# Reading a nanobody interface one edit at a time

Target, a Cupin type-2 domain-containing protein from Chloroflexota: METMVYPGWRELVTFSTEGPQPQGLLDAEGLKVVVAGLLPGQSIPPHPESLGIFHILEGKGWMTVAGERLAIEAGATVIVPGGVARGLEAQTQLAFMATRVAA
Starting nanobody, numbered like the target from the first residue shown: QVQLAETGGGLVQPGGARTLSCAASESLSRLSAMGWYRQAPGKPRELVAEITWDGWTKYGDSLKGRFTISRDNAANTVNLQMNNLAPEDTALYYCNAVLDIRGEDYHYWGQGTQVTVSS

The structures and effects described here are computed by a prediction model, not measured, and may not reflect real binding.

1. Imagine a candidate that differs from the starting design only by S32N. S32 sits in CDR1, the first binding loop, and packs against the target's P45 and H47. The edit keeps the position polar but makes the side chain longer. How would its affinity for the target compare? It is predicted to be lower, so S32 stays. The model finds no placement of this candidate it can trust, which leaves no new contacts to read. Asparagine's extra bulk may be hard to fit here, but the contacts don't settle it.

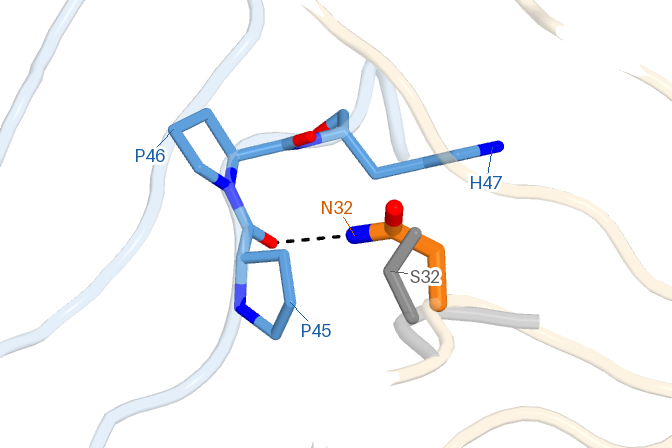
S32N in close-up beside the target's P45, P46 and H47, with the old side chain gray, the new one orange and the target's residues blue. These views use one predicted model apiece and draw its polar contacts as dashes; the discussion ignores those that don't recur across predictions.

2. W53 belongs to CDR2, the second binding loop, and lies against a greasy patch of the target made by P22, A36, I44 and F96. Leucine is also greasy, but it is smaller and has no aromatic ring. Does W53L compromise recognition of the target? Yes, the model expects recognition to suffer, and the current lead remains the starting design. The edited loop gets no dependable position on the target. A likely reason is lost size: leucine offers less surface to cover a patch that tryptophan fills.

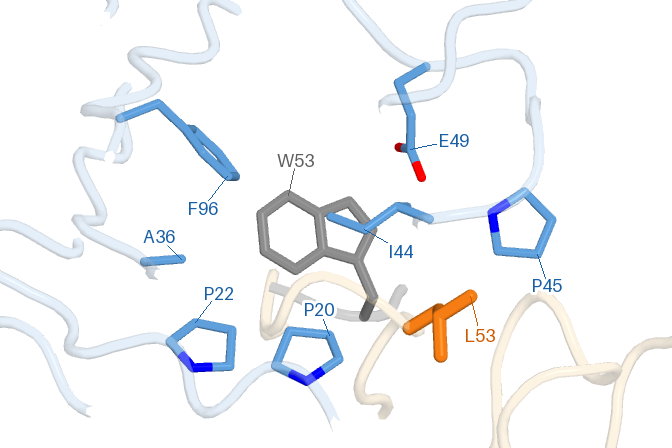
W53L in close-up, with the target's P20, P22, A36, I44, P45, E49 and F96.

3. D100 is in CDR3, the third binding loop, where it packs against the target's P45 and P46. The edit D100W trades a small, charged side chain for a large aromatic one. What does it do to the strength of the complex? It is predicted to strengthen it, and D100W is carried forward into the current lead. W100 now packs on the target's P46, H47, P48 and A85. Elsewhere, the binder's D105 gains a hydrogen bond to H47, A33 gives up its packing on H47, and D54 no longer sits close to the like-charged E49. The broad aromatic face probably suits this surface of prolines and alanine better than a carboxylate does, though the shifts elsewhere may contribute too.

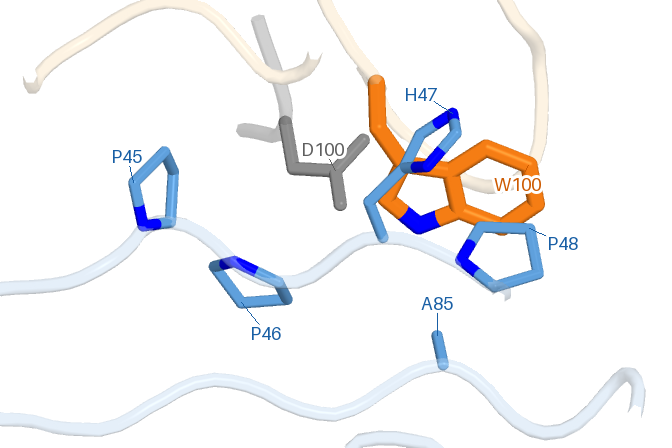
D100W in close-up, with the target's P45, P46, H47, P48 and A85.

4. S29, in CDR1, has only loose contact with the target, grazing G19, P20, S43 and P45. The edit S29I puts a bulkier, water-avoiding side chain there. How does it alter the way the binder recognises the target? Recognition is predicted to worsen by a wide margin, so S29 is kept. The model can't place the candidate with any confidence. Perhaps the added bulk is poorly accommodated at this edge, but with no reliable contacts to compare, that is only a guess.

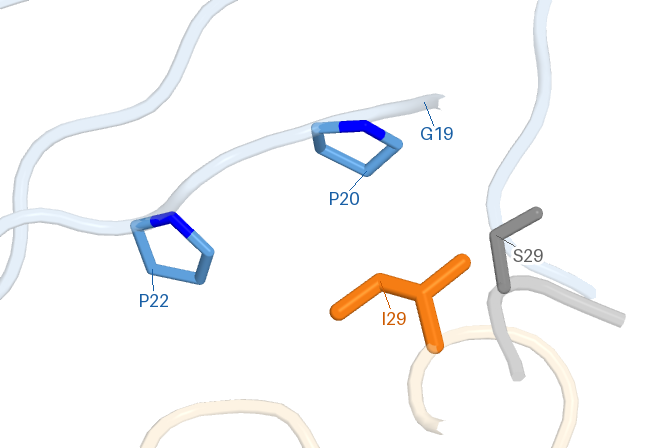
S29I in close-up, with the target's G19, P20 and P22.

5. W100, in CDR3, covers the target's P46, H47, P48 and A85. Would swapping the current lead for the W100E candidate improve our hit against the target? No, it is predicted to be a large setback, and W100 stays. The glutamate version yields no pose worth trusting. The edit removes the aromatic surface and puts a negative charge in its place, which seems a poor match for a patch made largely of prolines and alanine.

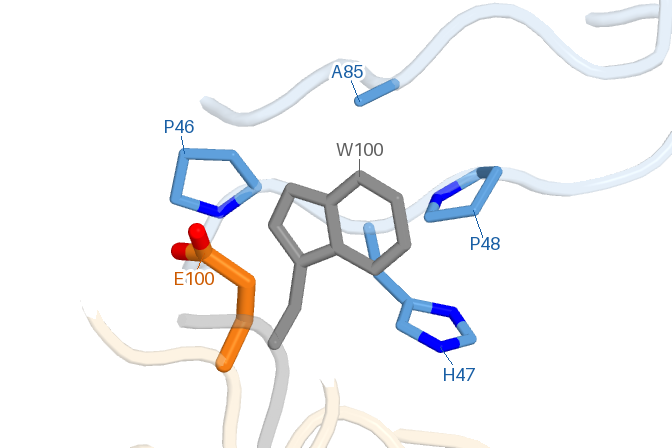
W100E laid onto the earlier design's pose, with the target's P46, H47, P48 and A85.

6. Imagine a candidate that differs from the current lead only by D54Q. D54, in CDR2, lies loosely near the target's P22, K32, V34 and R100. Glutamine stays polar but gives up the negative charge. How would its affinity for the target compare? Much lower, according to the model, so D54 remains. No convincing arrangement of the candidate on the target emerges. The simplest inference is electrostatic: with K32 and R100 nearby, both positively charged, a negative side chain is worth more than a neutral one, even where its contacts look slight.

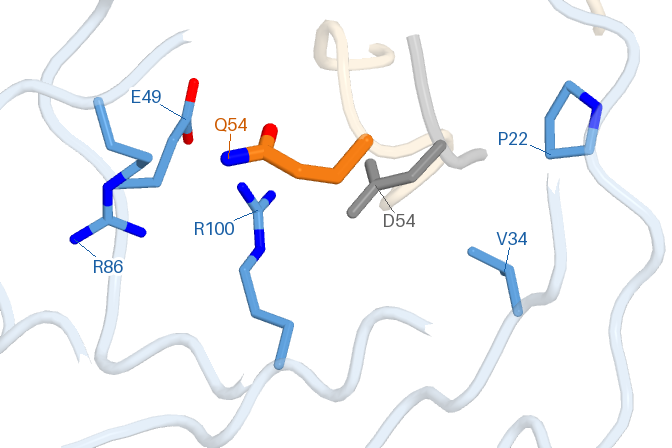
D54Q laid onto the earlier design's pose, with the target's P22, V34, E49, R86 and R100.

7. S32N returns, this time on a binder that carries W100. S32 now packs on the target's H47. Does the edit compromise recognition of the target? No, recognition is predicted to improve greatly, and S32N joins D100W in the current lead. N32 makes a hydrogen bond to the backbone of the target's P45 and P46 while keeping its packing on H47, and the binder's W53 gains contact with V34. Asparagine's longer polar side chain plausibly reaches backbone that serine did not. The same edit did poorly on the starting design, so its value appears to depend on W100 being there, though the contacts don't show how.

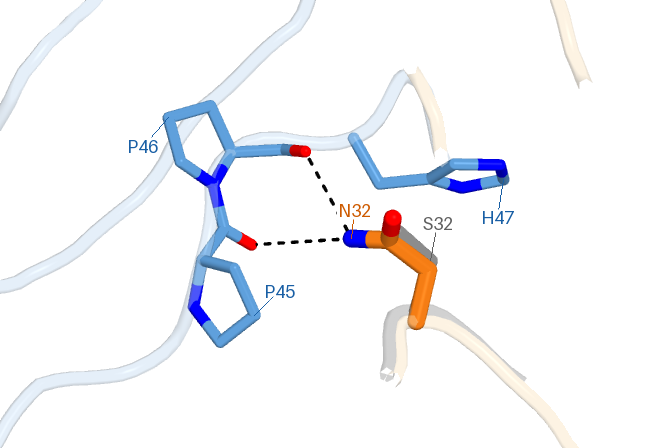
S32N in close-up on the W100 background, with the target's P45, P46 and H47.

8. With N32 in place, the CDR3 position can be tested afresh. W100 still packs on the target's P46, H47, P48 and A85. What does W100E do to the strength of the complex? It is predicted to weaken it severely, and W100 stays. Once more the model offers no firm pose for the glutamate version. The improved CDR1 contact evidently doesn't make up for losing the aromatic side chain, which fits the idea that this patch wants a large ring rather than a charge.

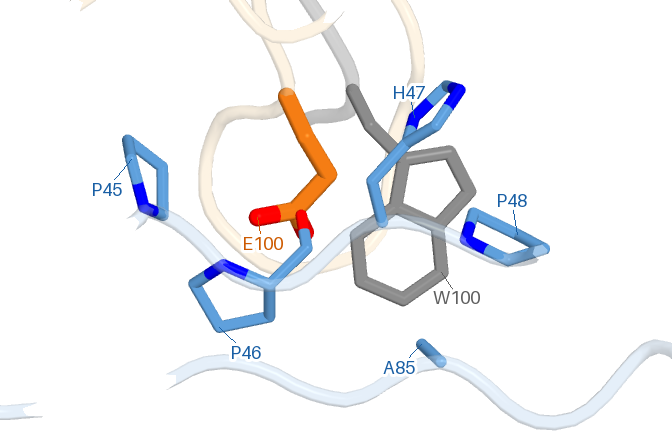
W100E in close-up on the N32 background, with the target's P45, P46, H47, P48 and A85.

9. G55, in CDR2, has no side chain to offer and only brushes the target's K32. The edit G55T adds a small side chain with a hydroxyl group. How does it alter the way the binder recognises the target? Recognition is predicted to improve, and G55T is carried forward alongside D100W and S32N. T55 now forms a hydrogen bond to K32, while the neighbouring D54 gives up its packing on V34. The likely gain is a polar partner for the lysine, which glycine's missing side chain could not supply.

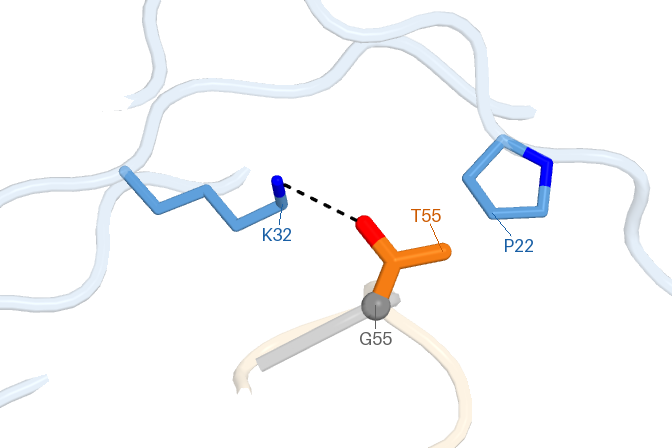
G55T in close-up, with the target's P22 and K32.

10. D54 now forms a salt bridge, a pairing of opposite charges, with the target's R100. Would swapping the current lead for the D54W candidate improve our hit against the target? No, the model expects a large setback, so D54 is retained. It reaches no settled view of how the candidate would sit. Tryptophan is bulky and uncharged, so it can't replace the salt bridge. Since the much smaller glutamine also failed here, lost charge is a more economical explanation than size alone.

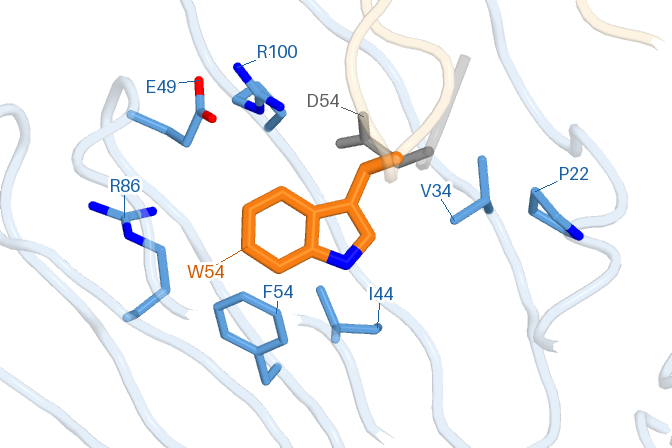
D54W laid onto the earlier design's pose, with the target's P22, V34, I44, E49, F54, R86 and R100.

11. Imagine a candidate that differs from the current lead only by T52V. T52, in CDR2, makes a hydrogen bond to the target's R100. Valine is close to threonine in size and shape but lacks the hydroxyl. How would its affinity for the target compare? Far lower, by the model's estimate, and T52 stays. The candidate's position on the target is left unresolved. Because the two side chains are so alike in size, the lost hydrogen bond is the natural suspect.

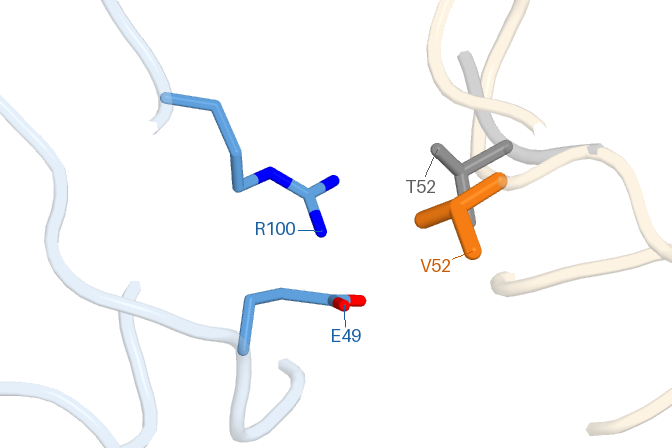
T52V laid onto the earlier design's pose, with the target's E49 and R100.

12. D105, in CDR3, makes a hydrogen bond to the target's H47. Serine can also form hydrogen bonds, but it is shorter and carries no charge. Does D105S compromise recognition of the target? Yes, severely, in the model's view, so D105 is kept. No trustworthy pose comes back for the serine version. Either the shorter reach or the missing charge could be to blame, and this edit alone can't separate them.

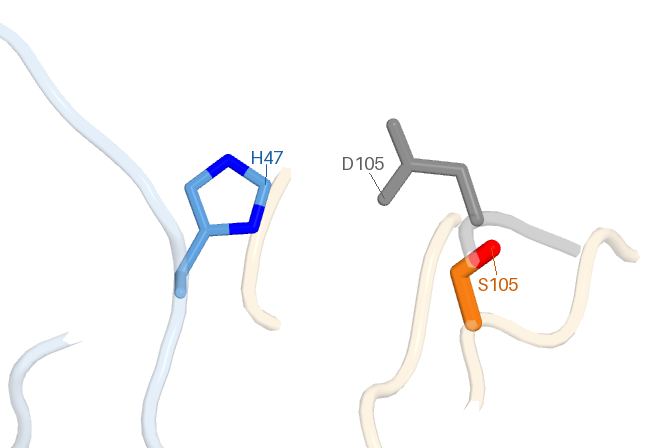
D105S in close-up, with the target's H47.

13. W100E can now be asked of a binder that has both N32 and T55. W100 packs, as before, on the target's P46, H47, P48 and A85. What does the edit do to the strength of the complex? It is predicted to weaken it drastically, and W100 stays. The model again fails to seat the glutamate version convincingly. The added hydrogen bond from T55 doesn't rescue it, so the preference for an aromatic side chain over this acidic one holds on every background tried.

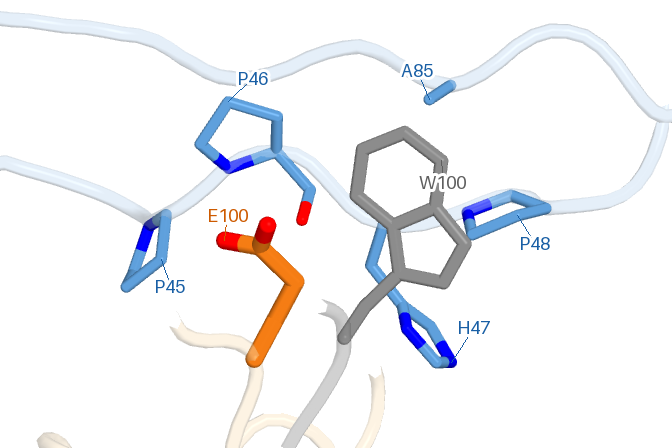
W100E in close-up on the N32 and T55 background, with the target's P45, P46, H47, P48 and A85.

14. D105 still holds its hydrogen bond to the target's H47. Asparagine nearly matches aspartate in size and can form hydrogen bonds, but it is neutral. How does D105N alter the way the binder recognises the target? Recognition is predicted to worsen sharply, and D105 remains. The candidate gets no reliable placement. With size almost unchanged, the missing negative charge becomes the likelier explanation, and it would account for the serine result as well.

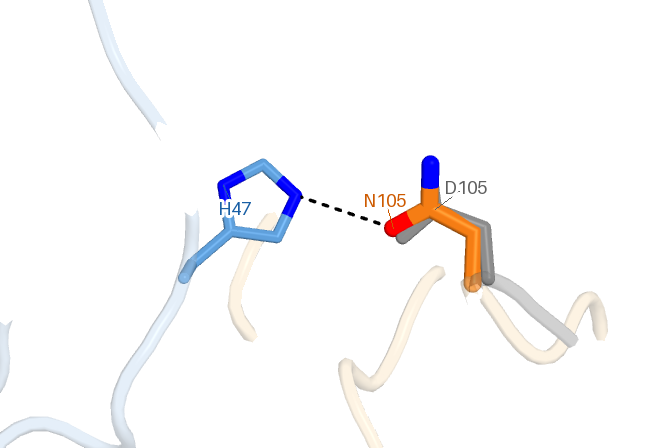
D105N in close-up, with the target's H47.

15. W56, in CDR2, spreads over the target's G30, L31, K32, R100, V101 and A102. Would swapping the current lead for the W56L candidate improve our hit against the target? No, a large setback is predicted, so W56 stays. Here the model does give contacts to read. L56 touches only K32 and R100, and W53 loses its packing on V34 and A98. In partial return, D54 packs on V34 and the backbone of T55 hydrogen-bonds to K32. Leucine is probably too small to cover the stretch that tryptophan spans.

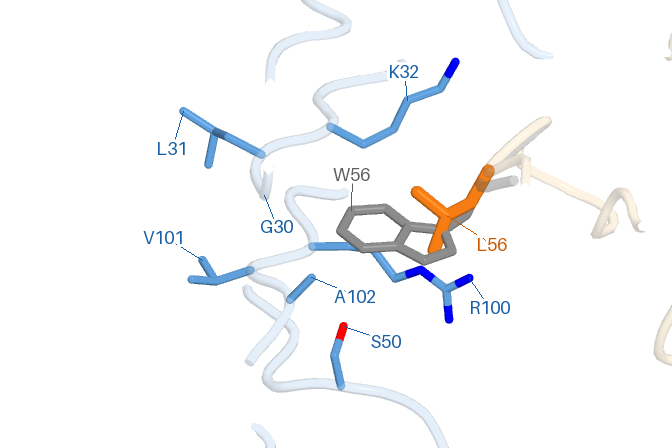
W56L in close-up, with the target's G30, L31, K32, S50, R100, V101 and A102.

16. Imagine a candidate that differs from the current lead only by W100H. W100 packs on the target's P46, H47, P48 and A85. Histidine keeps an aromatic ring, but a smaller and more polar one. How would its affinity for the target compare? Much lower, the model predicts, and W100 stays. It has no confidence in any one placement of the candidate. An aromatic ring is apparently not enough by itself; histidine's small size, its polarity or both may count against it.

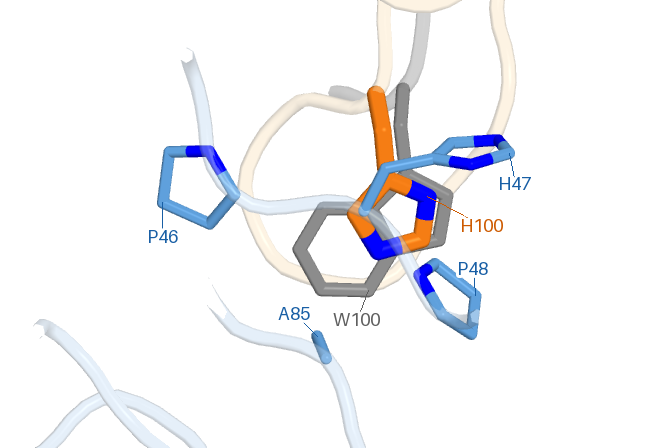
W100H in close-up, with the target's P46, H47, P48 and A85.

17. Tyrosine is also aromatic, larger than histidine and smaller than tryptophan, with a hydroxyl at its tip. W100 still packs on the target's P46, H47, P48 and A85. Does W100Y compromise recognition of the target? No, predicted recognition is about the same, and with no gain to carry forward, W100 is kept. Y100 packs on H47, P48 and A85 but not on P46. Its large ring seems to preserve most of what matters here.

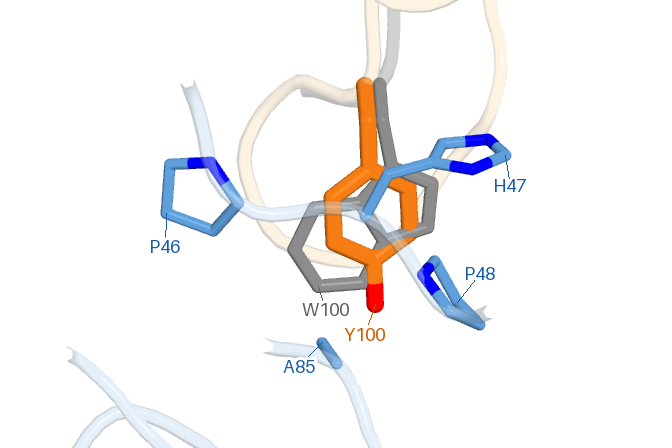
W100Y in close-up, with the target's P46, H47, P48 and A85.

The overall best is therefore the starting nanobody with S32N, G55T and D100W, and its predicted affinity is far better than the starting design's.

Final design: QVQLAETGGGLVQPGGARTLSCAASESLSRLNAMGWYRQAPGKPRELVAEITWDTWTKYGDSLKGRFTISRDNAANTVNLQMNNLAPEDTALYYCNAVLWIRGEDYHYWGQGTQVTVSS

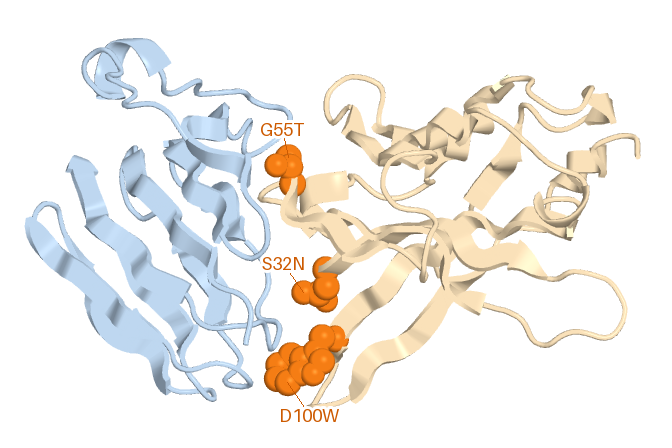
The whole final complex, with the target pale blue, the binder pale orange and the side chains that differ from the start as orange spheres.

What does this target want from a binder? In CDR3, the predictions favor a large aromatic side chain at position 100, over the target's P46, H47, P48 and A85. Tryptophan and tyrosine serve about equally, while glutamate and histidine are strongly disfavored. Aspartate is favored at position 105, facing H47, where neither serine nor asparagine is an adequate substitute.

CDR2 combines broad packing with polar contacts. Tryptophan is favored at position 53, against the greasy patch around I44 and F96, and at position 56, across the strand residues near K32 and R100; leucine falls short at both. Aspartate at 54 pairs with R100, and neutral replacements do badly whether moderate or large. Threonine at 52 also bonds to R100, and valine can't stand in for it. Threonine at 55 is favored over glycine, probably for its hydrogen bond to K32.

In CDR1, asparagine at 32 is favored for reaching the backbone of P45 and P46, but only once tryptophan is at 100, so these two positions are best considered together. At position 29, the one edit tried, to isoleucine, is strongly disfavored for reasons the contacts leave open.

Overall, the predictions favor large aromatic side chains over the greasy surfaces, and negative or hydrogen-bonding groups beside R100, K32 and H47. What they advise against is trimming the tryptophans to leucine, neutralising the aspartates at 54 and 105, or placing an acidic side chain at 100.